Engineer: The target is a PadR family transcriptional regulator from an unclassified Curtobacterium.

Target sequence: MDAIQRVTRPTASVLETMLGHRQPMWGLRLAKETSLAPATVYSLLARLERAGVVASSWEEETERPGPRRRLYELTQDGAIVAAAAVRAYAAKGTRAPRAAGLAGRTQ

Starting nanobody, numbered sequentially along its chain: QVQLQESGGGLVQAGGSLRLSCAASGTIDFLISMGWYRQAPGKEREFVAAITLLGRTNYADSVKGRFTISRDNAKNTVYLQMNSLKPEDTAVYYCAVKILLPGRSERVVYWGQGTQVTVSS

The two are predicted to dock like this:
């Protein structure tokens, strides 16, 4: 499995959401929870599935009529890669500017 | 392996403010989310607020508009600013952190020991 490259904020949001849930999720729920357009989420999931980070399966038999929903989850190796990618993305957003020289701010 | 240090509880009059903090330390590589739960005497523990690593927040309806959760990712610390406190906010407040274990896909939730918040009328 290749490492995920150039993690964008939409990708980081999807991965973070999936890391926080124990069960497979359908794409519309991911779109709602991340506040991303469904088309964006499905495009990200397709890329993540090709990279082996995400796998999909069909919803098990339900009492409700209609088609079964496609569910998405992180693969075992994908969860490790996803956590590293989200942490790296978050570190870029929290890095404090460095002052020149050795001193930090005083006052 | 993971230690949670809570602070900021106490006694305050209705309408007042308190700020809770909880710092997570130890062997934590992937801290996914941090949050607060509370438990009043004789009641079940209930969700208050949570914040993810990327800053997404969620609040119980009973505290929206009055409580604000924030985090400092560099310090692995979460804060709960509680404004406009009411007597019904009286409870033990528990810090909760969700962590992905290193080298595993397994998630674990750690709980703090709790800090008492008492709001008098």
């Amino acid at each position: 499995m290749d490492a995920i490259q150039r993690v964008t904020r939409p990708t980081a949001s999807v991965l973070e959401t999936m890391l926080g849930h124990r069960q497979p999720m359908w794409g519309l729920r991911l779109a709602k929870e991340t506040s991303l357009a469904p088309a964006t989420v499905y495009s990200l999931l397709a890329r993540l599935e090709r990279a082996g980070v995400v796998a999909s399966s069909w919803e098990e038999e339900t009492e409700r009529p209609g088609p079964r929903r496609r569910l998405y989850e992180l693969t075992q190796d994908g969860a490790i890669v996803a956590a590293a990618a989200v942490r790296a993305y978050a570190a870029k957003g929290t890095r404090a500017p460095r002052a020149a020289g050795l001193a930090g701010r005083t006052q | 392996q993971v230690q949670l240090q809570e602070s900021g509880g106490g006694l305050v009059q209705a309408g007042g403010s308190l700020r809770l903090s909880c710092a997570a330390s130890g062997t934590i590589d992937f801290l996914i989310s941090m949050g607060w739960y509370r438990q009043a005497p004789g009641k079940e523990r209930e969700f208050v607020a949570a914040i993810t690593l990327l800053g997404r927040t969620n609040y119980a309806d009973s505290v929206k508009g009055r409580f604000t959760i924030s985090r400092d990712n560099a310090k692995n610390t979460v804060y709960l600013q509680m404004n406009s406190l009411k007597p019904e906010d009286t409870a033990v407040y528990y810090c909760a952190v969700k962590i992905l274990l290193p080298g595993r896909s397994e998630r674990v939730v750690y709980w703090g020991q709790g800090t008492q918040v008492t709001v008098s009328s």

Analyst: All structures and binding effects discussed here are computed predictions, not measurements.

Engineer: What happens when the binder takes arginine 56 to leucine and glycine 103 to leucine?

Analyst: Predicted binding is about the same, so the starting design remains our reference, the best so far. In CDR2, Arg56 only grazes the target around Ser13, Glu16 and Glu33, as does leucine. In CDR3, Leu103 finds no lasting partner. Neither new side chain appears to bury much hydrophobic surface.

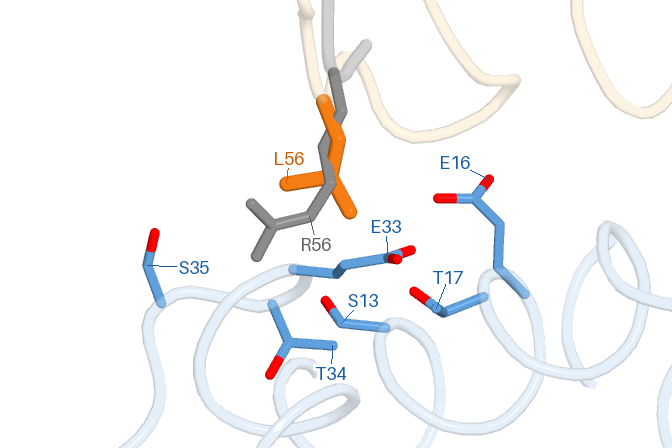
Arginine 56 to leucine, with the old side chain gray, the new one orange and target residues, including Ser13, Glu16 and Glu33, blue. Here and below, any dashes link polar atoms that lie close in one sampled model; the text goes by what most predictions agree on, which may be fewer bonds.

Engineer: What about leucine 54 to valine, also in CDR2?

Analyst: That candidate is predicted to bind about as tightly as the reference. Leu54 rests against target Ala12, Glu16, Val86, Tyr89 and Ala90. The shorter valine gives up Val86 and Ala90 as the binder shifts, but keeps the others and the backbone hydrogen bond to Glu16. A smaller aliphatic group seems tolerated.

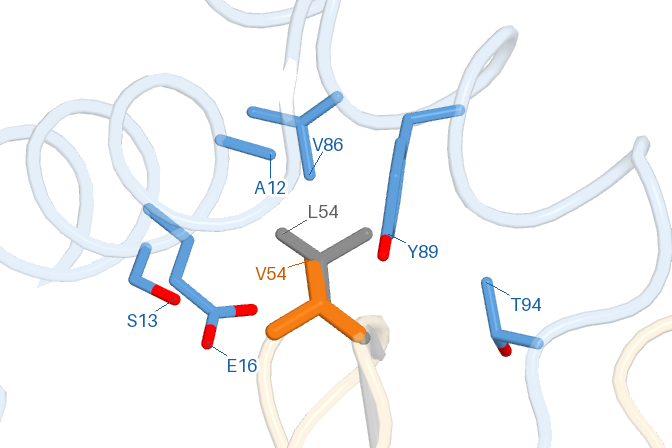
Leucine 54 to valine near target Ala12, Glu16 and Tyr89, with the old binder overlaid on the new pose.

Engineer: And leucine 54 to arginine?

Analyst: It is predicted to bind far more weakly. No reliable arrangement of the complex emerges, so the new contacts are unknown. A long, charged side chain probably fits poorly in the largely nonpolar site that leucine fills, even with the target's Glu16 nearby.

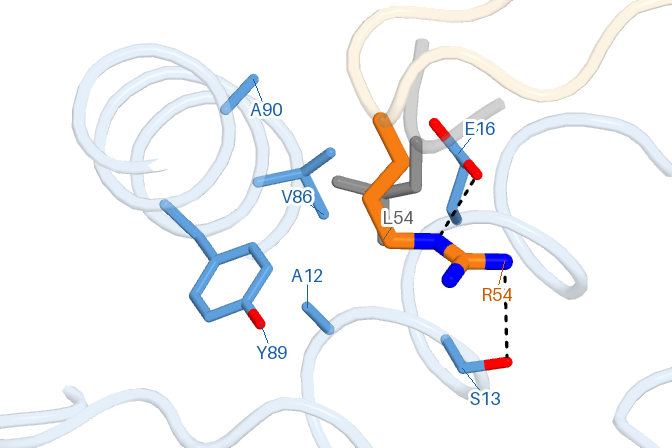
Leucine 54 to arginine, with target Ala12, Glu16, Val86 and Tyr89.

Engineer: Suppose we combine threonine 52 to valine, leucine 53 to phenylalanine and leucine 54 to asparagine.

Analyst: Much weaker binding is predicted, with no dependable placement of the binder. In the reference, Thr52 hydrogen-bonds to target Glu16, and Leu53 lies against target Val86, Arg87 and Ala90. Valine removes a hydroxyl, phenylalanine adds bulk, and asparagine puts an amide in a nonpolar site. Any of these could contribute.

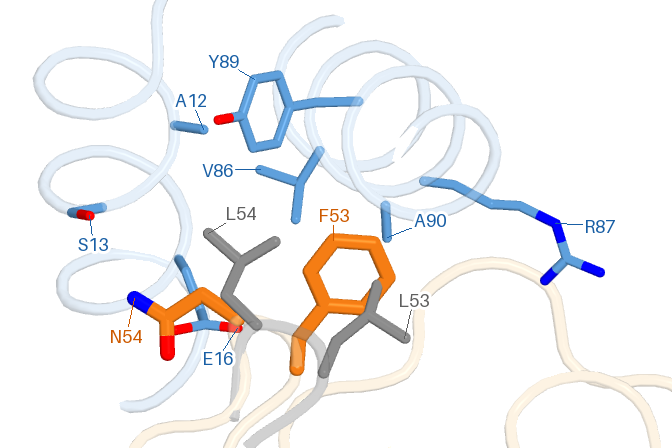
Leucine 54 to asparagine and leucine 53 to phenylalanine, overlaid on the earlier pose beside target Glu16, Val86, Arg87 and Tyr89.

Engineer: How does arginine 56 to asparagine fare?

Analyst: Predicted binding is essentially unchanged. Asn56 just brushes target Arg9 and Glu16, exchanging one set of marginal contacts for another. Along with the leucine result, this suggests the reference depends little on that arginine.

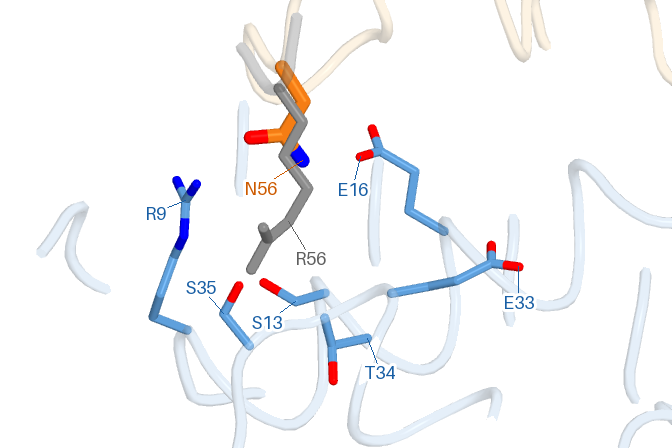
Arginine 56 to asparagine, with target Arg9, Ser13, Glu16 and Glu33.

Engineer: What of threonine 52 to valine, leucine 54 to aspartate and serine 105 to glycine?

Analyst: This candidate is predicted to bind far more weakly, and its position on the target is uncertain. Aspartate would bring a negative charge close to target Glu16, while valine removes a hydrogen-bonding partner for that same residue. Those are plausible causes, though I cannot separate them from the loss of Ser105, which touches target Gln76 in the reference.

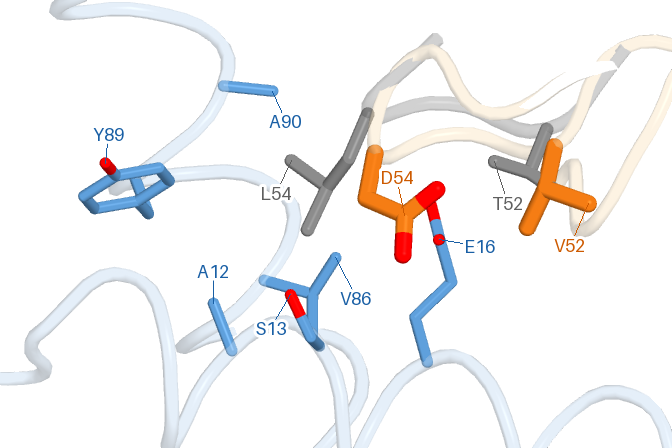
Leucine 54 to aspartate and threonine 52 to valine, overlaid on the earlier pose near target Ala12, Glu16 and Tyr89.

Engineer: What does proline 102 to leucine do in CDR3?

Analyst: The nanobody is predicted to bind more tightly, and this becomes the reference. Pro102 has no lasting target contact, whereas Leu102 reaches Ala83 on a target helix. The binder's Phe30 also gains packing against target Leu19 and Val86, although a few contacts elsewhere disappear. Added nonpolar contact may explain the gain, perhaps helped by releasing proline's backbone constraint.

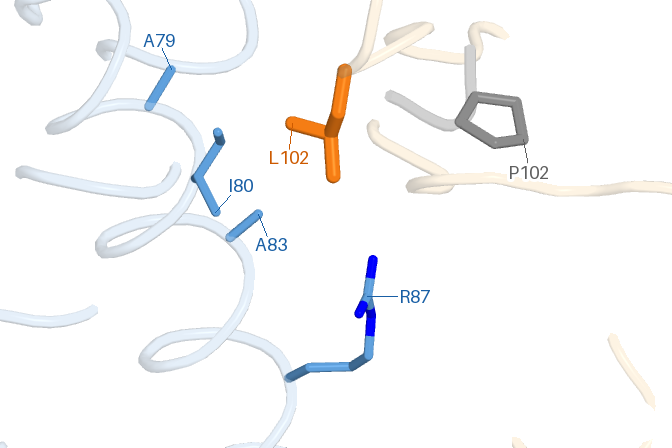
Proline 102 to leucine near target Ala79, Ile80 and Ala83, with the old binder overlaid on the new pose.

Engineer: And asparagine 58 to lysine on that reference?

Analyst: It makes no appreciable difference to predicted binding, so it is not kept. Neither side chain engages the target consistently here, which may leave the added charge with little to do.

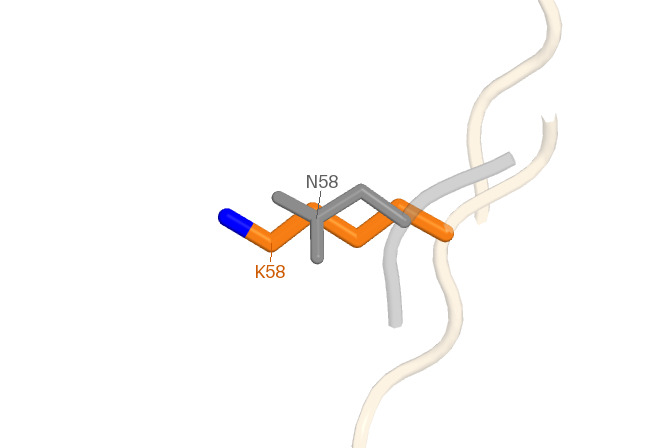
Asparagine 58 to lysine, with no target residue close enough to draw.

Engineer: How about aspartate 29 to proline with leucine 54 to phenylalanine?

Analyst: With that pair, the binder is predicted to bind much more weakly, and no trustworthy bound structure results. The reference's Asp29, in CDR1, makes a backbone hydrogen bond to target Arg87. Proline could distort that loop, or the rigid aromatic ring could crowd the site Leu54 occupies. Neither mutation is isolated.

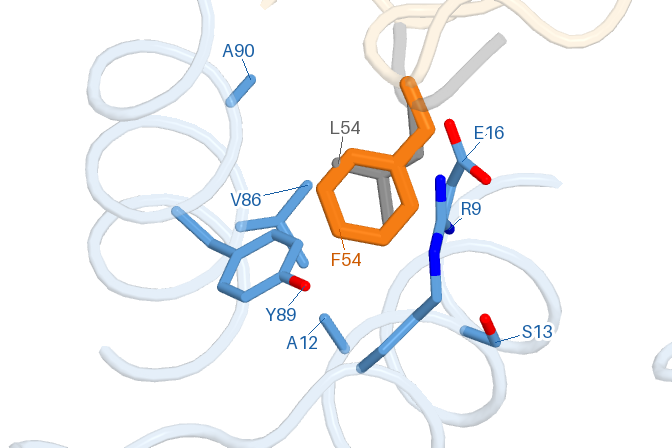
Leucine 54 to phenylalanine, with target Ala12, Glu16, Val86 and Tyr89.

Engineer: Take aspartate 29 to phenylalanine, lysine 98 to leucine and arginine 107 to lysine together.

Analyst: The prediction is weaker binding. Phe29 gains packing against target Ile80, Ala83, Ala84 and Arg87, but the binder moves and CDR3 loses contacts. Arg107's hydrogen bonds to the target backbone at Leu19 and His21 vanish, neither Lys107 nor Leu98 holds a partner, and Leu102 leaves target Ala83. The new aromatic packing apparently cannot offset those losses.

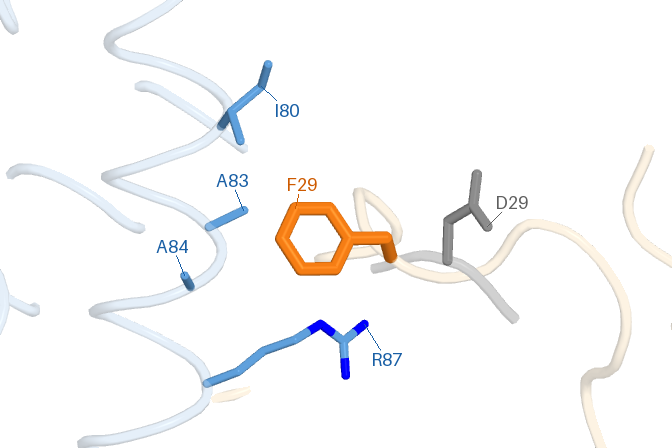
Aspartate 29 to phenylalanine, with target Ile80, Ala83, Ala84 and Arg87.

Engineer: What about serine 105 to glycine by itself?

Analyst: This one is predicted to bind more tightly and is carried forward. Neither residue has a stable target contact in this comparison, so local contacts do not explain it. Elsewhere, binder Asp29 gains a salt bridge to target Arg87, while binder Arg56 loses a hydrogen bond to target Thr17. Glycine might let CDR3 settle more comfortably.

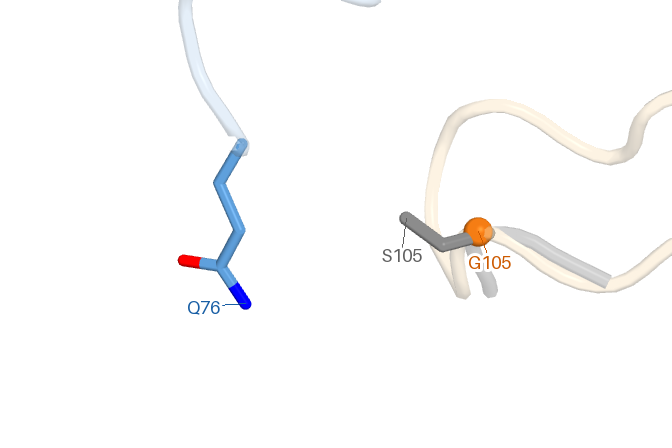
Serine 105 to glycine, with target Gln76.

Engineer: What follows from phenylalanine 30 to tyrosine, threonine 52 to glutamine and arginine 56 to methionine?

Analyst: The candidate is predicted to bind more weakly. The binder shifts, and each position gives something up. Tyr30 lacks phenylalanine's contact with target Val86, Gln52 touches target Glu16 without hydrogen-bonding to it, and Met56 cannot make the bond that Arg56 now has to the backbone of target Glu33. The cost may be shared among them.

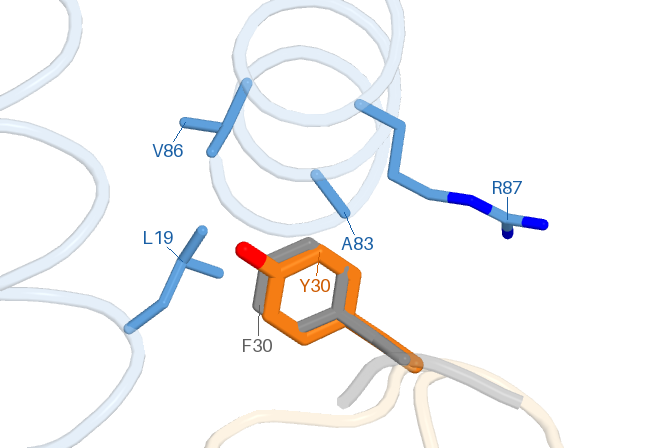
Phenylalanine 30 to tyrosine, with target Leu19, Ala83, Val86 and Arg87.

Engineer: And asparagine 58 to lysine paired with arginine 107 to asparagine?

Analyst: Tighter binding is predicted, and both mutations enter the reference. The compact Asn107 lets go of target His21 but keeps the hydrogen bond to Leu19's backbone and the packing against Arg22. Binder Lys98 also gains a bond to the backbone of target Gly20. Lys58 still lacks a consistent partner and is neutral alone on an earlier reference, so Asn107 is the likelier contributor.

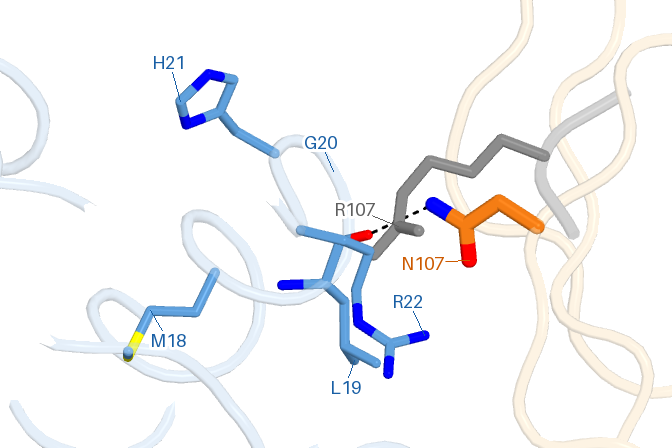
Arginine 107 to asparagine, with target Leu19, Gly20, His21 and Arg22.

Engineer: From there, what does asparagine 107 to aspartate do?

Analyst: That version is predicted to bind more weakly. Asp107 forms a salt bridge with target Arg22 but loses the hydrogen bond to the backbone of target Leu19. Asparagine's amide can donate to a backbone carbonyl, which a carboxylate cannot. At this position, that bond seems worth more than the charge pair.

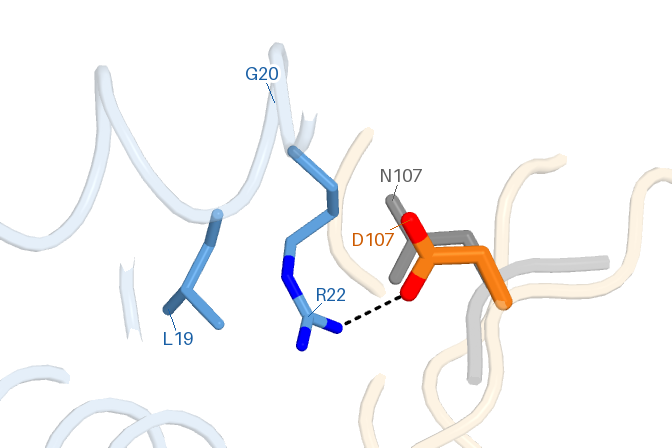
Asparagine 107 to aspartate, with target Leu19, Gly20 and Arg22.

Engineer: Consider phenylalanine 30 to glutamine, isoleucine 32 to leucine and glutamate 106 to arginine.

Analyst: Predicted binding weakens. Phe30 spans target Leu19, Ala83, Val86 and Arg87, whereas glutamine only skims the last two in a shifted complex. Leu32 retains the contact with target Leu19. Arg106 brings a positive charge near target Arg22, and the neighboring binder residues 104 and 105 lose backbone hydrogen bonds. Losing the aromatic ring is a plausible cause, but it is not isolated.

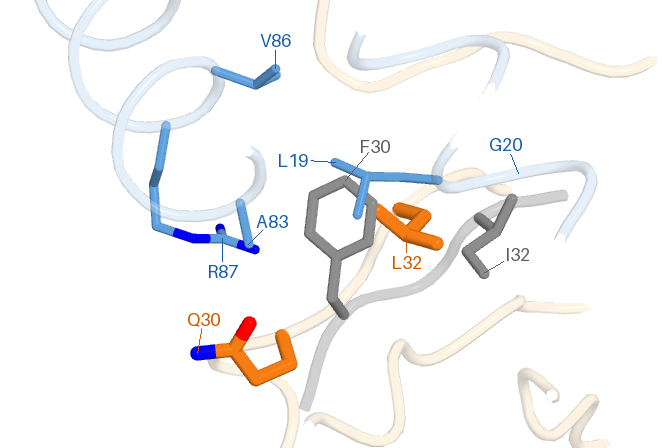
Phenylalanine 30 to glutamine and isoleucine 32 to leucine, with target Leu19, Ala83, Val86 and Arg87.

Engineer: What if the only mutation is isoleucine 32 to valine?

Analyst: The binder is predicted to bind more weakly. Ile32 sits against target Leu19, and valine, one carbon smaller, hardly reaches it. Binder Leu100 and Asn107 also lose their packing against target Ala79 and Arg22, respectively. Isoleucine's extra reach may help seat the neighboring CDR3.

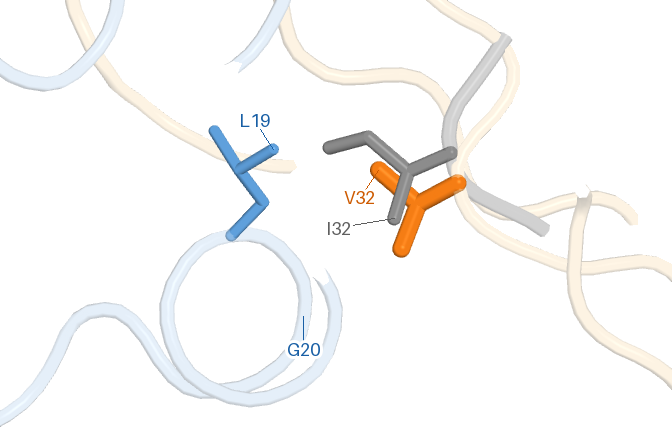
Isoleucine 32 to valine, with target Leu19 and Gly20.

Engineer: How do leucine 54 to isoleucine, leucine 100 to valine and glycine 105 to aspartate fare together?

Analyst: This candidate is predicted to bind more tightly and becomes the reference. Ile54 trades target Val86 and Ala90 for packing against Ser13 and a backbone hydrogen bond to Arg9, while keeping Ala12, Glu16 and Tyr89. Position 100 switches from target Ala79 to Leu19. Asp105 makes a salt bridge with target Arg22 in place of glycine's backbone hydrogen bond. All three could contribute.

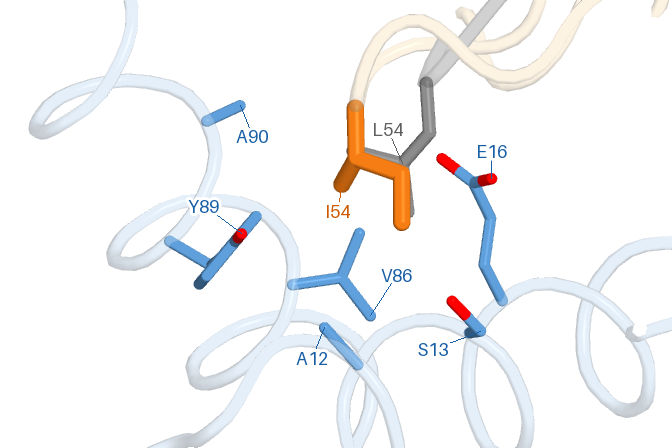
Leucine 54 to isoleucine, with target Ala12, Ser13, Glu16 and Tyr89.

Engineer: And isoleucine 54 to leucine with valine 100 to leucine, keeping Asp105?

Analyst: That combination is predicted to bind far more weakly. The binder shifts, with Leu54 regaining target Val86 and Ala90 but losing Arg9 and Ser13, and Leu100 only brushing target Leu19 and Arg22. Asp105 alone therefore seems insufficient for the previous gain. One or both of the beta-branched residues, Ile54 and Val100, appear to matter in this setting.

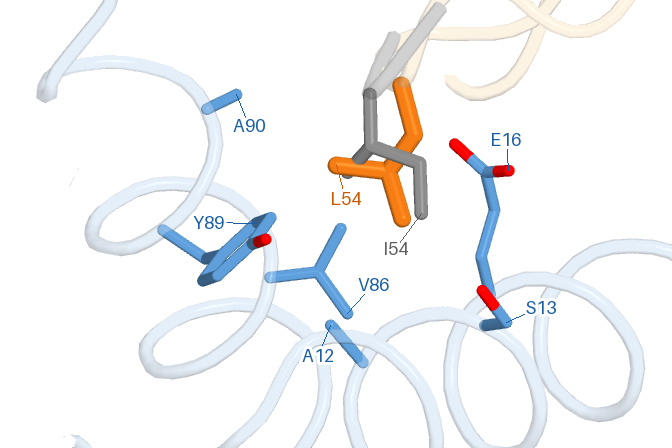
Isoleucine 54 to leucine, with target Ala12, Ser13, Glu16, Val86 and Ala90.

Engineer: Which design comes out best overall?

Analyst: It carries leucine 54 to isoleucine, asparagine 58 to lysine, leucine 100 to valine, proline 102 to leucine, serine 105 to aspartate by way of glycine, and arginine 107 to asparagine. It is predicted to bind far more tightly than the starting nanobody. Its interface is modelled with confidence, and here Lys58 does form a salt bridge with target Glu33.

Its sequence is: QVQLQESGGGLVQAGGSLRLSCAASGTIDFLISMGWYRQAPGKEREFVAAITLIGRTKYADSVKGRFTISRDNAKNTVYLQMNSLKPEDTAVYYCAVKIVLLGRDENVVYWGQGTQVTVSS

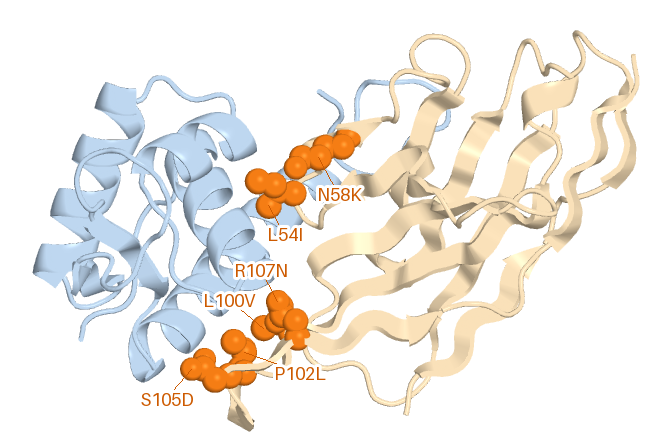
The whole final complex, with the target pale blue, the binder pale orange and side chains that differ from the start as orange spheres.

Engineer: So what does this target want from a binder?

Analyst: The predictions favor nonpolar packing on its helices, with well-placed hydrogen bonds alongside. In CDR2, that means Thr52 and the backbones of residues 53 and 54 engaging target Glu16, with an aliphatic side chain at 54. Around target Leu19, Ala79, Ala83 and Val86, they favor the binder's aromatic Phe30 and aliphatic Ile32 and Leu102, plus Val100 when paired with Ile54. Along target Leu19 to Arg22, the favored design has hydrogen-bond donors at binder positions 98 and 107 and an acidic residue at 105.

They argue against arginine at binder position 54, and combinations placing polar or aromatic residues there also fare poorly. They likewise disfavor shortening Ile32, or giving up Asn107's hydrogen bond to the target backbone for a salt bridge.